# A nanobody against a helix-turn-helix regulator

The surface our nanobody covers is a patch of helix and loop, where small and greasy side chains lie among charged ones. It belongs to a helix-turn-helix transcriptional regulator from Flavobacteriales.

Target: MVDKIDFQKALGRRIKDLRETKNVSQAELAALCNFEKSNMNRIESGKTCPSSYTLYKISTALEVKLSEVTSVIS

Starting nanobody: QVQLVESGGGSVQPGGSLRLSCVVSGYTDSIRRLGWFRQVPGKGLEWVSGIFRRNGRAYYADSVKGRFTISQDNAKNTVYLQMNSLKPEDTAMYYCAARGLDRGSGQYYDYWGKGTQVTVSS

Predicted complex (target, then binder):
Amino acid sequence: MVDKIDFQKALGRRIKDLRETKNVSQAELAALCNFEKSNMNRIESGKTCPSSYTLYKISTALEVKLSEVTSVIS
Amino acid sequence: QVQLVESGGGSVQPGGSLRLSCVVSGYTDSIRRLGWFRQVPGKGLEWVSGIFRRNGRAYYADSVKGRFTISQDNAKNTVYLQMNSLKPEDTAMYYCAARGLDRGSGQYYDYWGKGTQVTVSS
């Protein structure tokens, strides 16, 4: 079982990788999701565990499947 | 194919206002989102603002919130950027960009204008 902190870091890294593949800035992704940029930074750096609805908004903004966002490995 | 043409740039004193226009032509029904970017010579592109074409939802970079307003007139295929309380740091080449239905590129924005210069100085 993956510890919560390690899970958060893996999830944040996955989100960052997906965003950077699309060449979308953190500021734009935050605005698309109606987040403060600091919230987006905390998510990507693994400082917080986003809700499933937050992950859905991110996947929609990046135009990827939610399963691609949540496909993290312990 | 889609073409974007910016206009409305110019020189203005600090505290002044300008309104940029971006006229969209070609297969305009394929456009889902439009945005404004800016670039200072020697620097990278900075995202400024965006708008969803379907519902007019607008969103902004923190550096321009409260001073800039993006809007659209879909009957004229035009997107506007009203820039108020302009500062010297807003000096840049401003580009209009659009996201279409095309899924083939690695970039989020498929179409770009050639830009319009905004200069804020006394």
């Amino acid at each position: 079982m993956v510890d919560k902190i390690d899970f958060q870091k893996a999830l944040g890294r996955r989100i960052k990788d997906l965003r950077e593949t699309k060449n979308v800035s953190q500021a734009e992704l935050a605005a698309l999701c109606n987040f403060e940029k600091s919230n987006m930074n905390r998510i990507e750096s693994g400082k917080t565990c986003p809700s499933s609805y937050t992950l859905y908004k991110i996947s929609t903004a990046l135009e990827v499947k939610l399963s691609e966002v949540t496909s993290v490995i312990s | 194919q889609v073409q974007l043409v910016e206009s409305g740039g110019g020189s203005v004193q600090p505290g002044g206002s300008l309104r940029l226009s971006c006229v969209v032509s070609g297969y305009t029904d394929s456009i889902r989102r439009l945005g404004w970017f800016r670039q200072v010579p020697g620097k990278g592109l900075e995202w400024v603002s965006g708008i969803f074409r379907r519902n007019g939802r607008a969103y902004y970079a923190d550096s321009v919130k409260g001073r800039f307003t993006i809007s659209q007139d879909n009957a004229k295929n035009t997107v506007y950027l009203q820039m108020n309380s302009l500062k010297p740091e807003d000096t840049a080449m401003y580009y209009c960009a659009a996201r279409g239905l095309d899924r083939g590129s690695g970039q989020y924005y498929d179409y770009w204008g050639k830009g319009t210069q905004v200069t804020v100085s006394s």

Every structure and binding outcome we discuss is computed, not measured. Numbering runs sequentially along each chain, without an antibody scheme.

At the outset, the nanobody's Arg32, Arg33 and Arg99 form salt bridges with the target's Glu63. Its CDR2 loop covers the target's Ala31 and Leu32, while framework Trp47 rests on the target's Ala27, Glu28 and Ala31. Each mutant is built on the running best and compared with it.

## 1. Arg57Asn/Arg103Tyr/Tyr109Arg

Predicted affinity is far lower with Arg57Asn/Arg103Tyr/Tyr109Arg. In CDR2, Arg57 hydrogen-bonds to the target's Leu32 backbone; in CDR3, Tyr109 binds the target's Glu28. Losing these may outweigh removing Arg103's charge from beside the target's Lys22, but the mutant has no reliable pose to inspect.

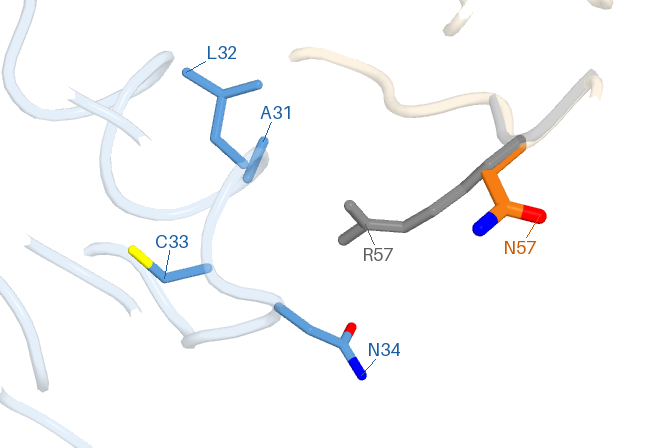
Arg57Asn near target Ala31, Leu32, Cys33 and Asn34, with the old side chain gray, the new orange and the target blue. The close-ups each come from a single predicted structure, whose polar contacts are dashed; the text counts only contacts that most of the models share.

## 2. Arg32Leu/Arg33Lys/Tyr109Leu

Arg32Leu/Arg33Lys/Tyr109Leu brings a large predicted loss. Both CDR1 arginines pair with the target's Glu63, and only lysine keeps the charge. Leucine also lacks Tyr109's hydrogen-bonding hydroxyl. No dependable placement emerges.

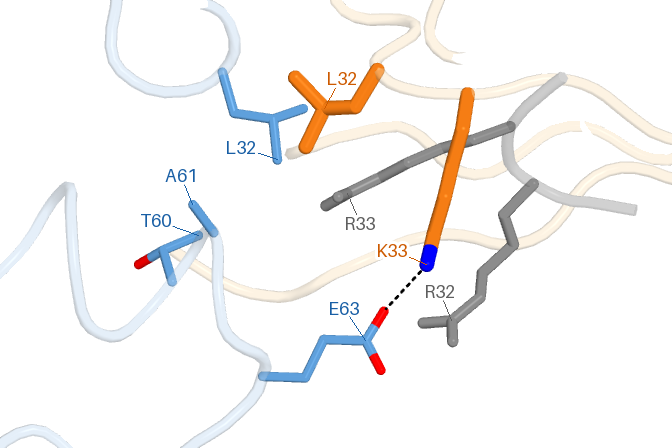
Arg32Leu and Arg33Lys near target Leu32, Thr60, Ala61 and Glu63.

## 3. Leu101Tyr/Gly106Gln/Asp110Tyr

The CDR3 mutant Leu101Tyr/Gly106Gln/Asp110Tyr is predicted to bind better and becomes the running best. Tyr110 hydrogen-bonds to the target's Glu28, where aspartate made no lasting contact, while Tyr101 and Gln106 stay clear of the target. The pose shifts: Arg32 and Arg33 release the target's Glu63, and Arg33 pairs with Glu28 instead. A hydrogen-bond donor plausibly suits this acidic site, though the mutations share the credit.

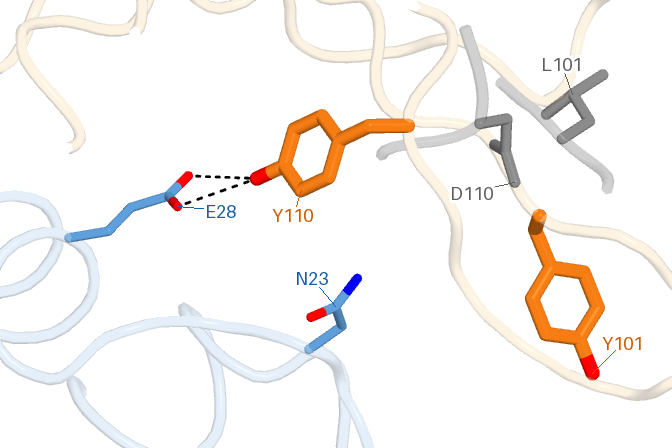
Asp110Tyr and Leu101Tyr with target Asn23 and Glu28.

## 4. Arg32Ser/Phe52Ile/Arg99Tyr

Arg32Ser/Phe52Ile/Arg99Tyr gives a predicted gain, and we carry it forward. Ser32 hydrogen-bonds to the target's Glu63, replacing an idle arginine, and Arg33 regains its bridge there. In CDR3, Tyr99 keeps a bond to the target's Lys22 backbone and adds packing on Val24. These may compensate for CDR2's Ile52 only grazing the target's Leu32, which phenylalanine covered.

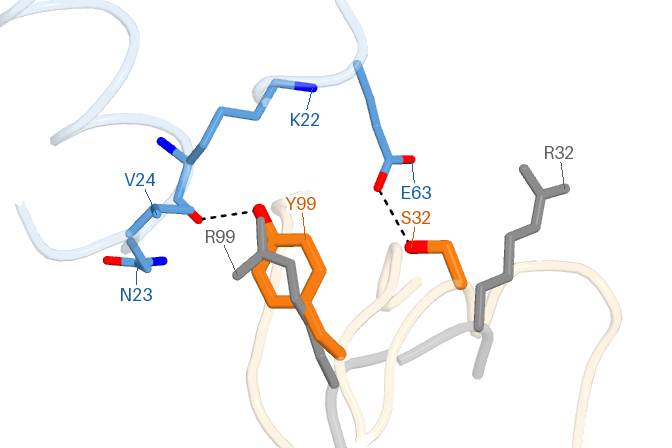
Arg99Tyr and Arg32Ser with target Lys22, Asn23, Val24 and Glu63.

## 5. Arg33Tyr/Arg54Asp

Arg33Tyr/Arg54Asp is predicted to be very harmful. Tyr33 lies against the target's Ala31 and Leu32 but cannot replace arginine's salt bridges to Glu28 and Glu63, and the pose moves. Position 54 in CDR2 makes no steady contact either way, so the lost bridges are the likelier cause.

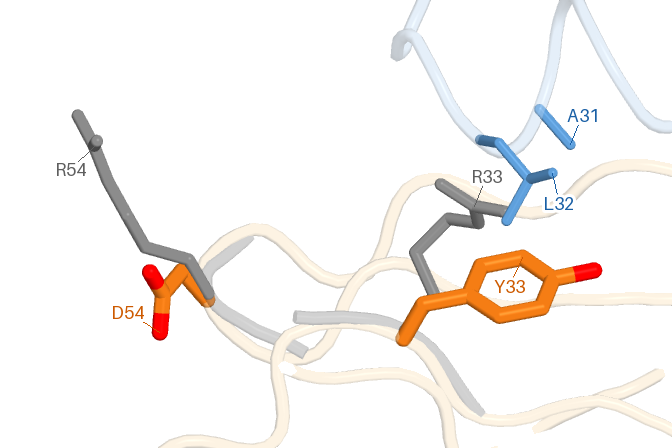
Arg33Tyr and Arg54Asp with target Ala31 and Leu32.

## 6. Tyr59Ile/Gly100Ala

Predicted affinity is higher with Tyr59Ile/Gly100Ala, our new running best. In CDR2, Ile59 gives up tyrosine's contacts with the target's Glu28 but still covers Ala31 and Leu32. Ala100, in CDR3, stays off the target. Arg33 trades its bridge to the target's Glu63 for a bond to the Ala61 backbone, and Arg57 gains the Ala31 backbone. A compact side chain may let these neighbours settle.

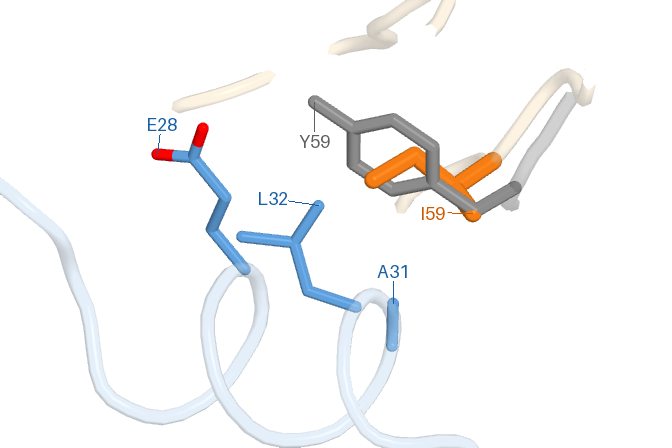
Tyr59Ile with target Glu28, Ala31 and Leu32.

## 7. Ser32Arg/Tyr108Ile

Ser32Arg/Tyr108Ile is predicted to bind much worse, even though Arg32 forms a salt bridge with the target's Glu63. In CDR3, Tyr108 packs on that glutamate and bonds through its backbone to the target's Lys22; isoleucine merely leans on Lys22. Arg33 and Tyr99 lose backbone partners too. One attractive charge pair apparently cannot repay all that.

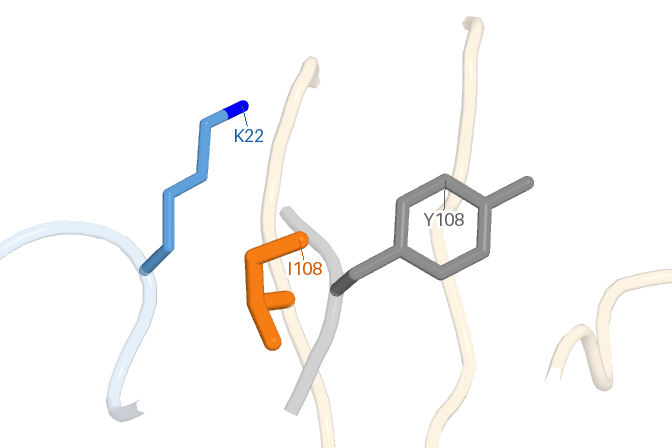
Tyr108Ile beside target Lys22.

## 8. Tyr99Gly/Gln107Leu/Tyr108Glu

We see a large predicted loss for Tyr99Gly/Gln107Leu/Tyr108Glu, all in CDR3. Glycine removes a ring lying on the target's Lys22, Leu62 and Glu63, and leucine cannot make Gln107's hydrogen bond to Lys22. Glu108 could also repel the target's Glu63, although the mutant's placement is too uncertain to say.

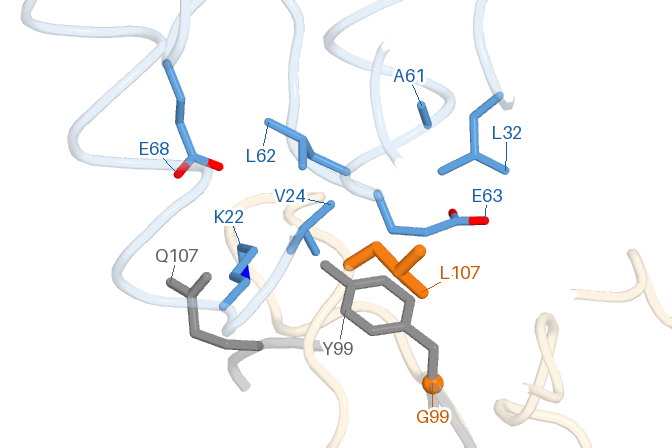
Tyr99Gly and Gln107Leu near target Lys22, Val24, Leu32 and Ala61 to Glu63.

## 9. Ile59Leu/Tyr110Leu

With Ile59Leu/Tyr110Leu, predicted affinity is much lower. Leu59 covers the target's Ala31 and Leu32 just as isoleucine does. Leu110, however, abandons the target's Glu28 and only brushes Asn23, while Ser32 lets go of Glu63. Suspicion falls mainly on losing Tyr110.

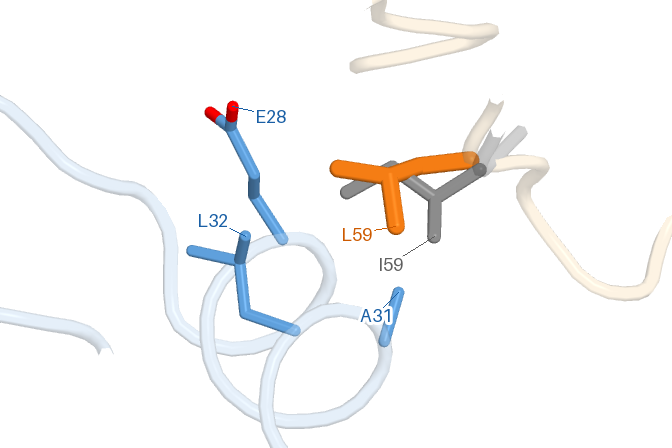
Ile59Leu with target Glu28, Ala31 and Leu32.

## 10. Arg33Leu/Ile59Arg/Tyr108Asn

Arg33Leu/Ile59Arg/Tyr108Asn is predicted to be severely harmful. It removes the charge facing the target's Glu28, puts a charge where isoleucine covers nonpolar Ala31 and Leu32, and takes a ring off Glu63. Without a credible pose, we cannot divide the blame.

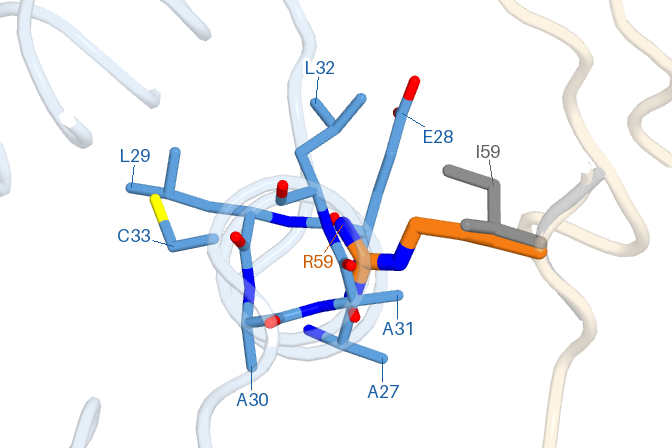
Ile59Arg beside target Ala27 through Cys33.

## 11. Ile52Val/Arg57Lys/Ile59Val

Ile52Val/Arg57Lys/Ile59Val is predicted to be harmless, but offers no gain, so the running best stands. Val59 still covers the target's Ala31 and Leu32, though Val52 hardly reaches Leu32. Lys57 keeps the bond to Leu32's backbone and drops the one to Ala31. CDR2 seems to tolerate smaller side chains of similar chemistry.

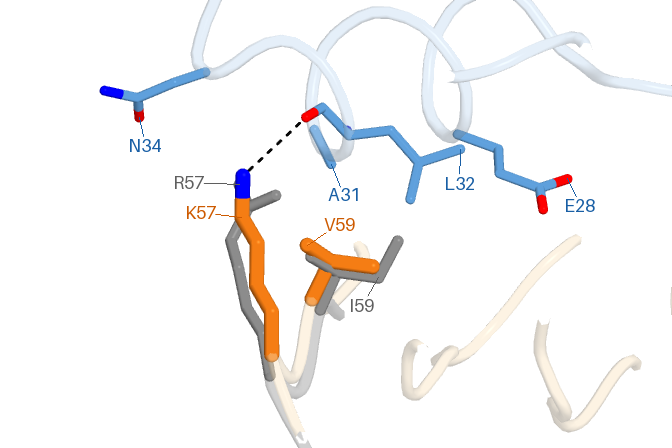
Ile59Val and Arg57Lys with target Glu28, Ala31, Leu32 and Asn34.

## 12. Arg33Ile/Ile59Val/Tyr99Arg

Predicted binding is far worse for Arg33Ile/Ile59Val/Tyr99Arg, and no trustworthy pose appears. Val59 was just tolerated in other company, which points to the remaining mutations. Isoleucine cannot pair with the target's Glu28, and arginine replaces Tyr99's ring with a positive charge near the target's Lys22.

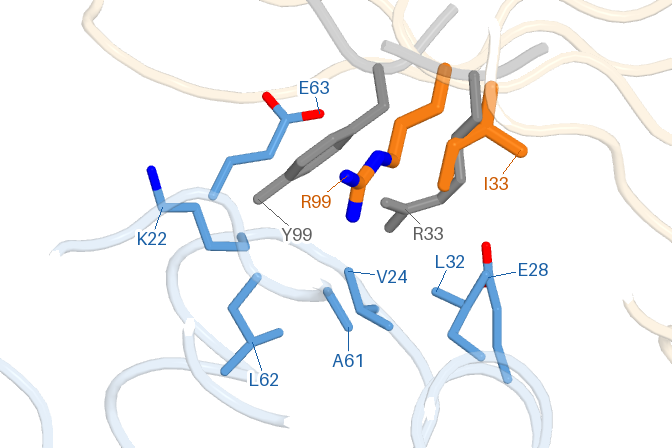
Tyr99Arg and Arg33Ile near target Lys22, Val24, Glu28, Leu32 and Ala61 to Glu63.

## 13. Ser32Gly/Tyr109Leu/Tyr110Gly

Ser32Gly/Tyr109Leu/Tyr110Gly yields a predicted loss. The glycines give up hydrogen bonds to the target's Glu63 and Glu28, while position 109 is peripheral before and after. The nanobody shifts, and Arg33 finds the target's Lys22 and Asn23 backbone, perhaps cushioning the damage.

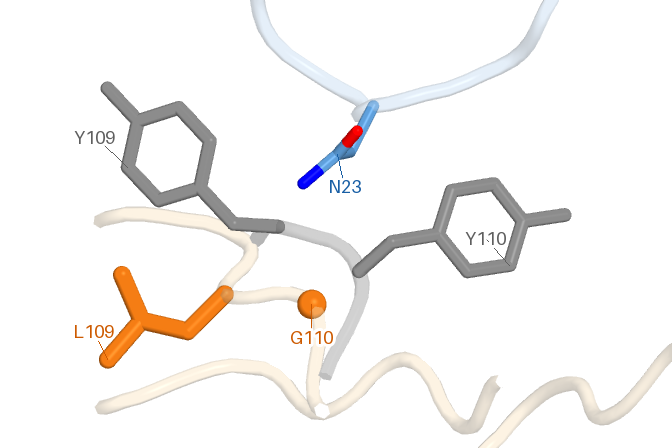
Tyr110Gly and Tyr109Leu with target Asn23.

## 14. Ser32Arg/Arg33Tyr/Tyr108Phe

Predicted affinity is far lower for Ser32Arg/Arg33Tyr/Tyr108Phe, which cannot be placed reliably. Phenylalanine preserves the ring that meets the target's Glu63, but Ser32's hydroxyl and Arg33's bridge to the target's Glu28 are gone. Moving the arginine one position along does not appear to substitute.

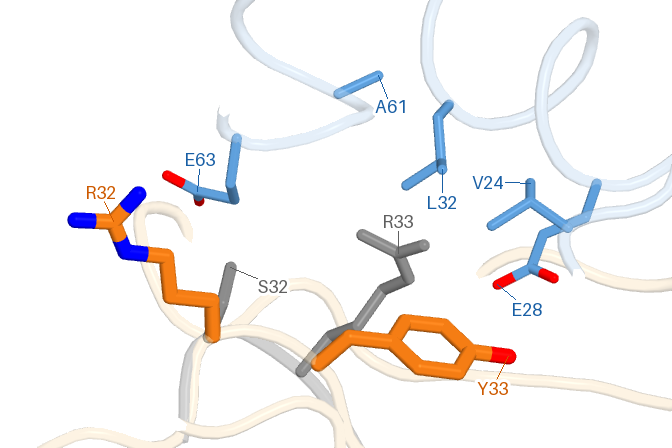
Arg33Tyr and Ser32Arg near target Val24, Glu28, Leu32, Ala61 and Glu63.

## 15. Ile52Phe/Tyr110Lys

Ile52Phe/Tyr110Lys is predicted to bind much worse. Phe52 packs on the target's Leu32, as isoleucine does. Lysine might seem a natural partner for the target's Glu28, yet Lys110 makes no lasting contact. Tyr109 takes over that hydrogen bond, while Ser32 and Arg33 lose theirs to the target's Glu63 and Ala61. Tyr110's ring may help hold the wider arrangement.

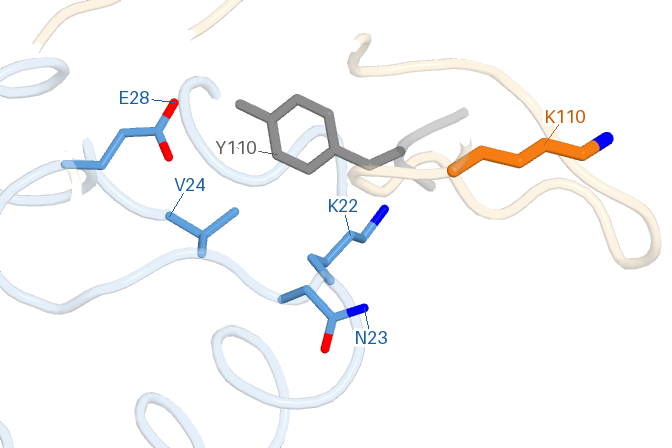
Tyr110Lys with target Lys22, Asn23, Val24 and Glu28.

## 16. Arg33His/Ile52Tyr/Arg57Trp

Arg33His/Ile52Tyr/Arg57Trp produces a large predicted loss. Histidine, shorter and mostly neutral, is a poor substitute for the arginine bridging to the target's Glu28. The bulky CDR2 rings may crowd the target's Leu32, where Ile52 packs and Arg57 binds the backbone, but no convincing pose is available to check.

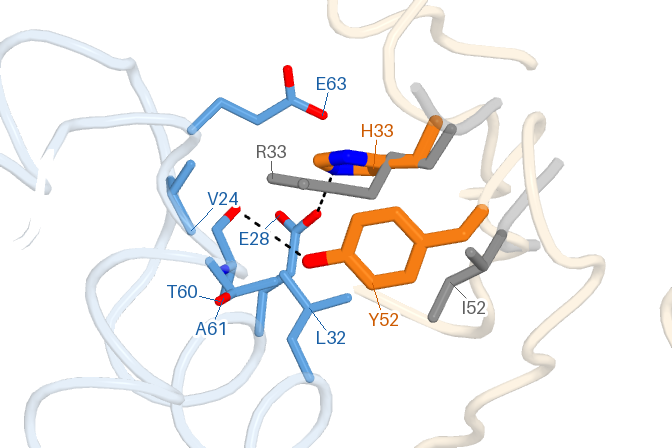
Arg33His and Ile52Tyr near target Val24, Glu28, Leu32, Thr60, Ala61 and Glu63.

## What this target wants

The overall best is mutant 6, carrying Arg32Ser/Phe52Ile/Tyr59Ile/Arg99Tyr/Gly100Ala/Leu101Tyr/Gly106Gln/Asp110Tyr. It is predicted to bind far better than the start, with a moderately confident interface.

Final nanobody: QVQLVESGGGSVQPGGSLRLSCVVSGYTDSISRLGWFRQVPGKGLEWVSGIIRRNGRAIYADSVKGRFTISQDNAKNTVYLQMNSLKPEDTAMYYCAAYAYDRGSQQYYYYWGKGTQVTVSS

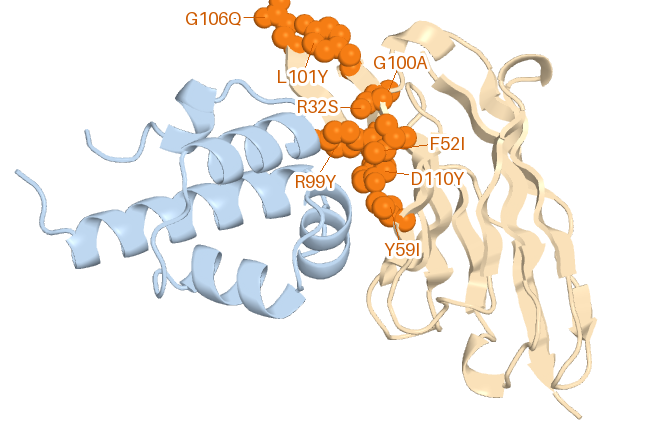
The final complex, with the target pale blue, the binder pale orange and the changed side chains as orange spheres.

Since mutations always came in groups, individual preferences remain inferences. At the target's Glu28, the predictions favor the binder's Arg33 for charge and Tyr110 for packing and a hydrogen bond. Over the target's Ala31 and Leu32, they favor compact hydrophobic residues at binder positions 52 and 59, with arginine or lysine at 57 reaching the backbone. Trp47 sits alongside, never varied.

Around the target's Lys22 and Glu63, they favor tyrosines at binder positions 99 and 108, with Ser32 and Gln107 supplying hydrogen bonds. They argue against replacing Arg33, stripping the rings from positions 99, 108 and 110, or adding a charge merely because an opposite one lies nearby.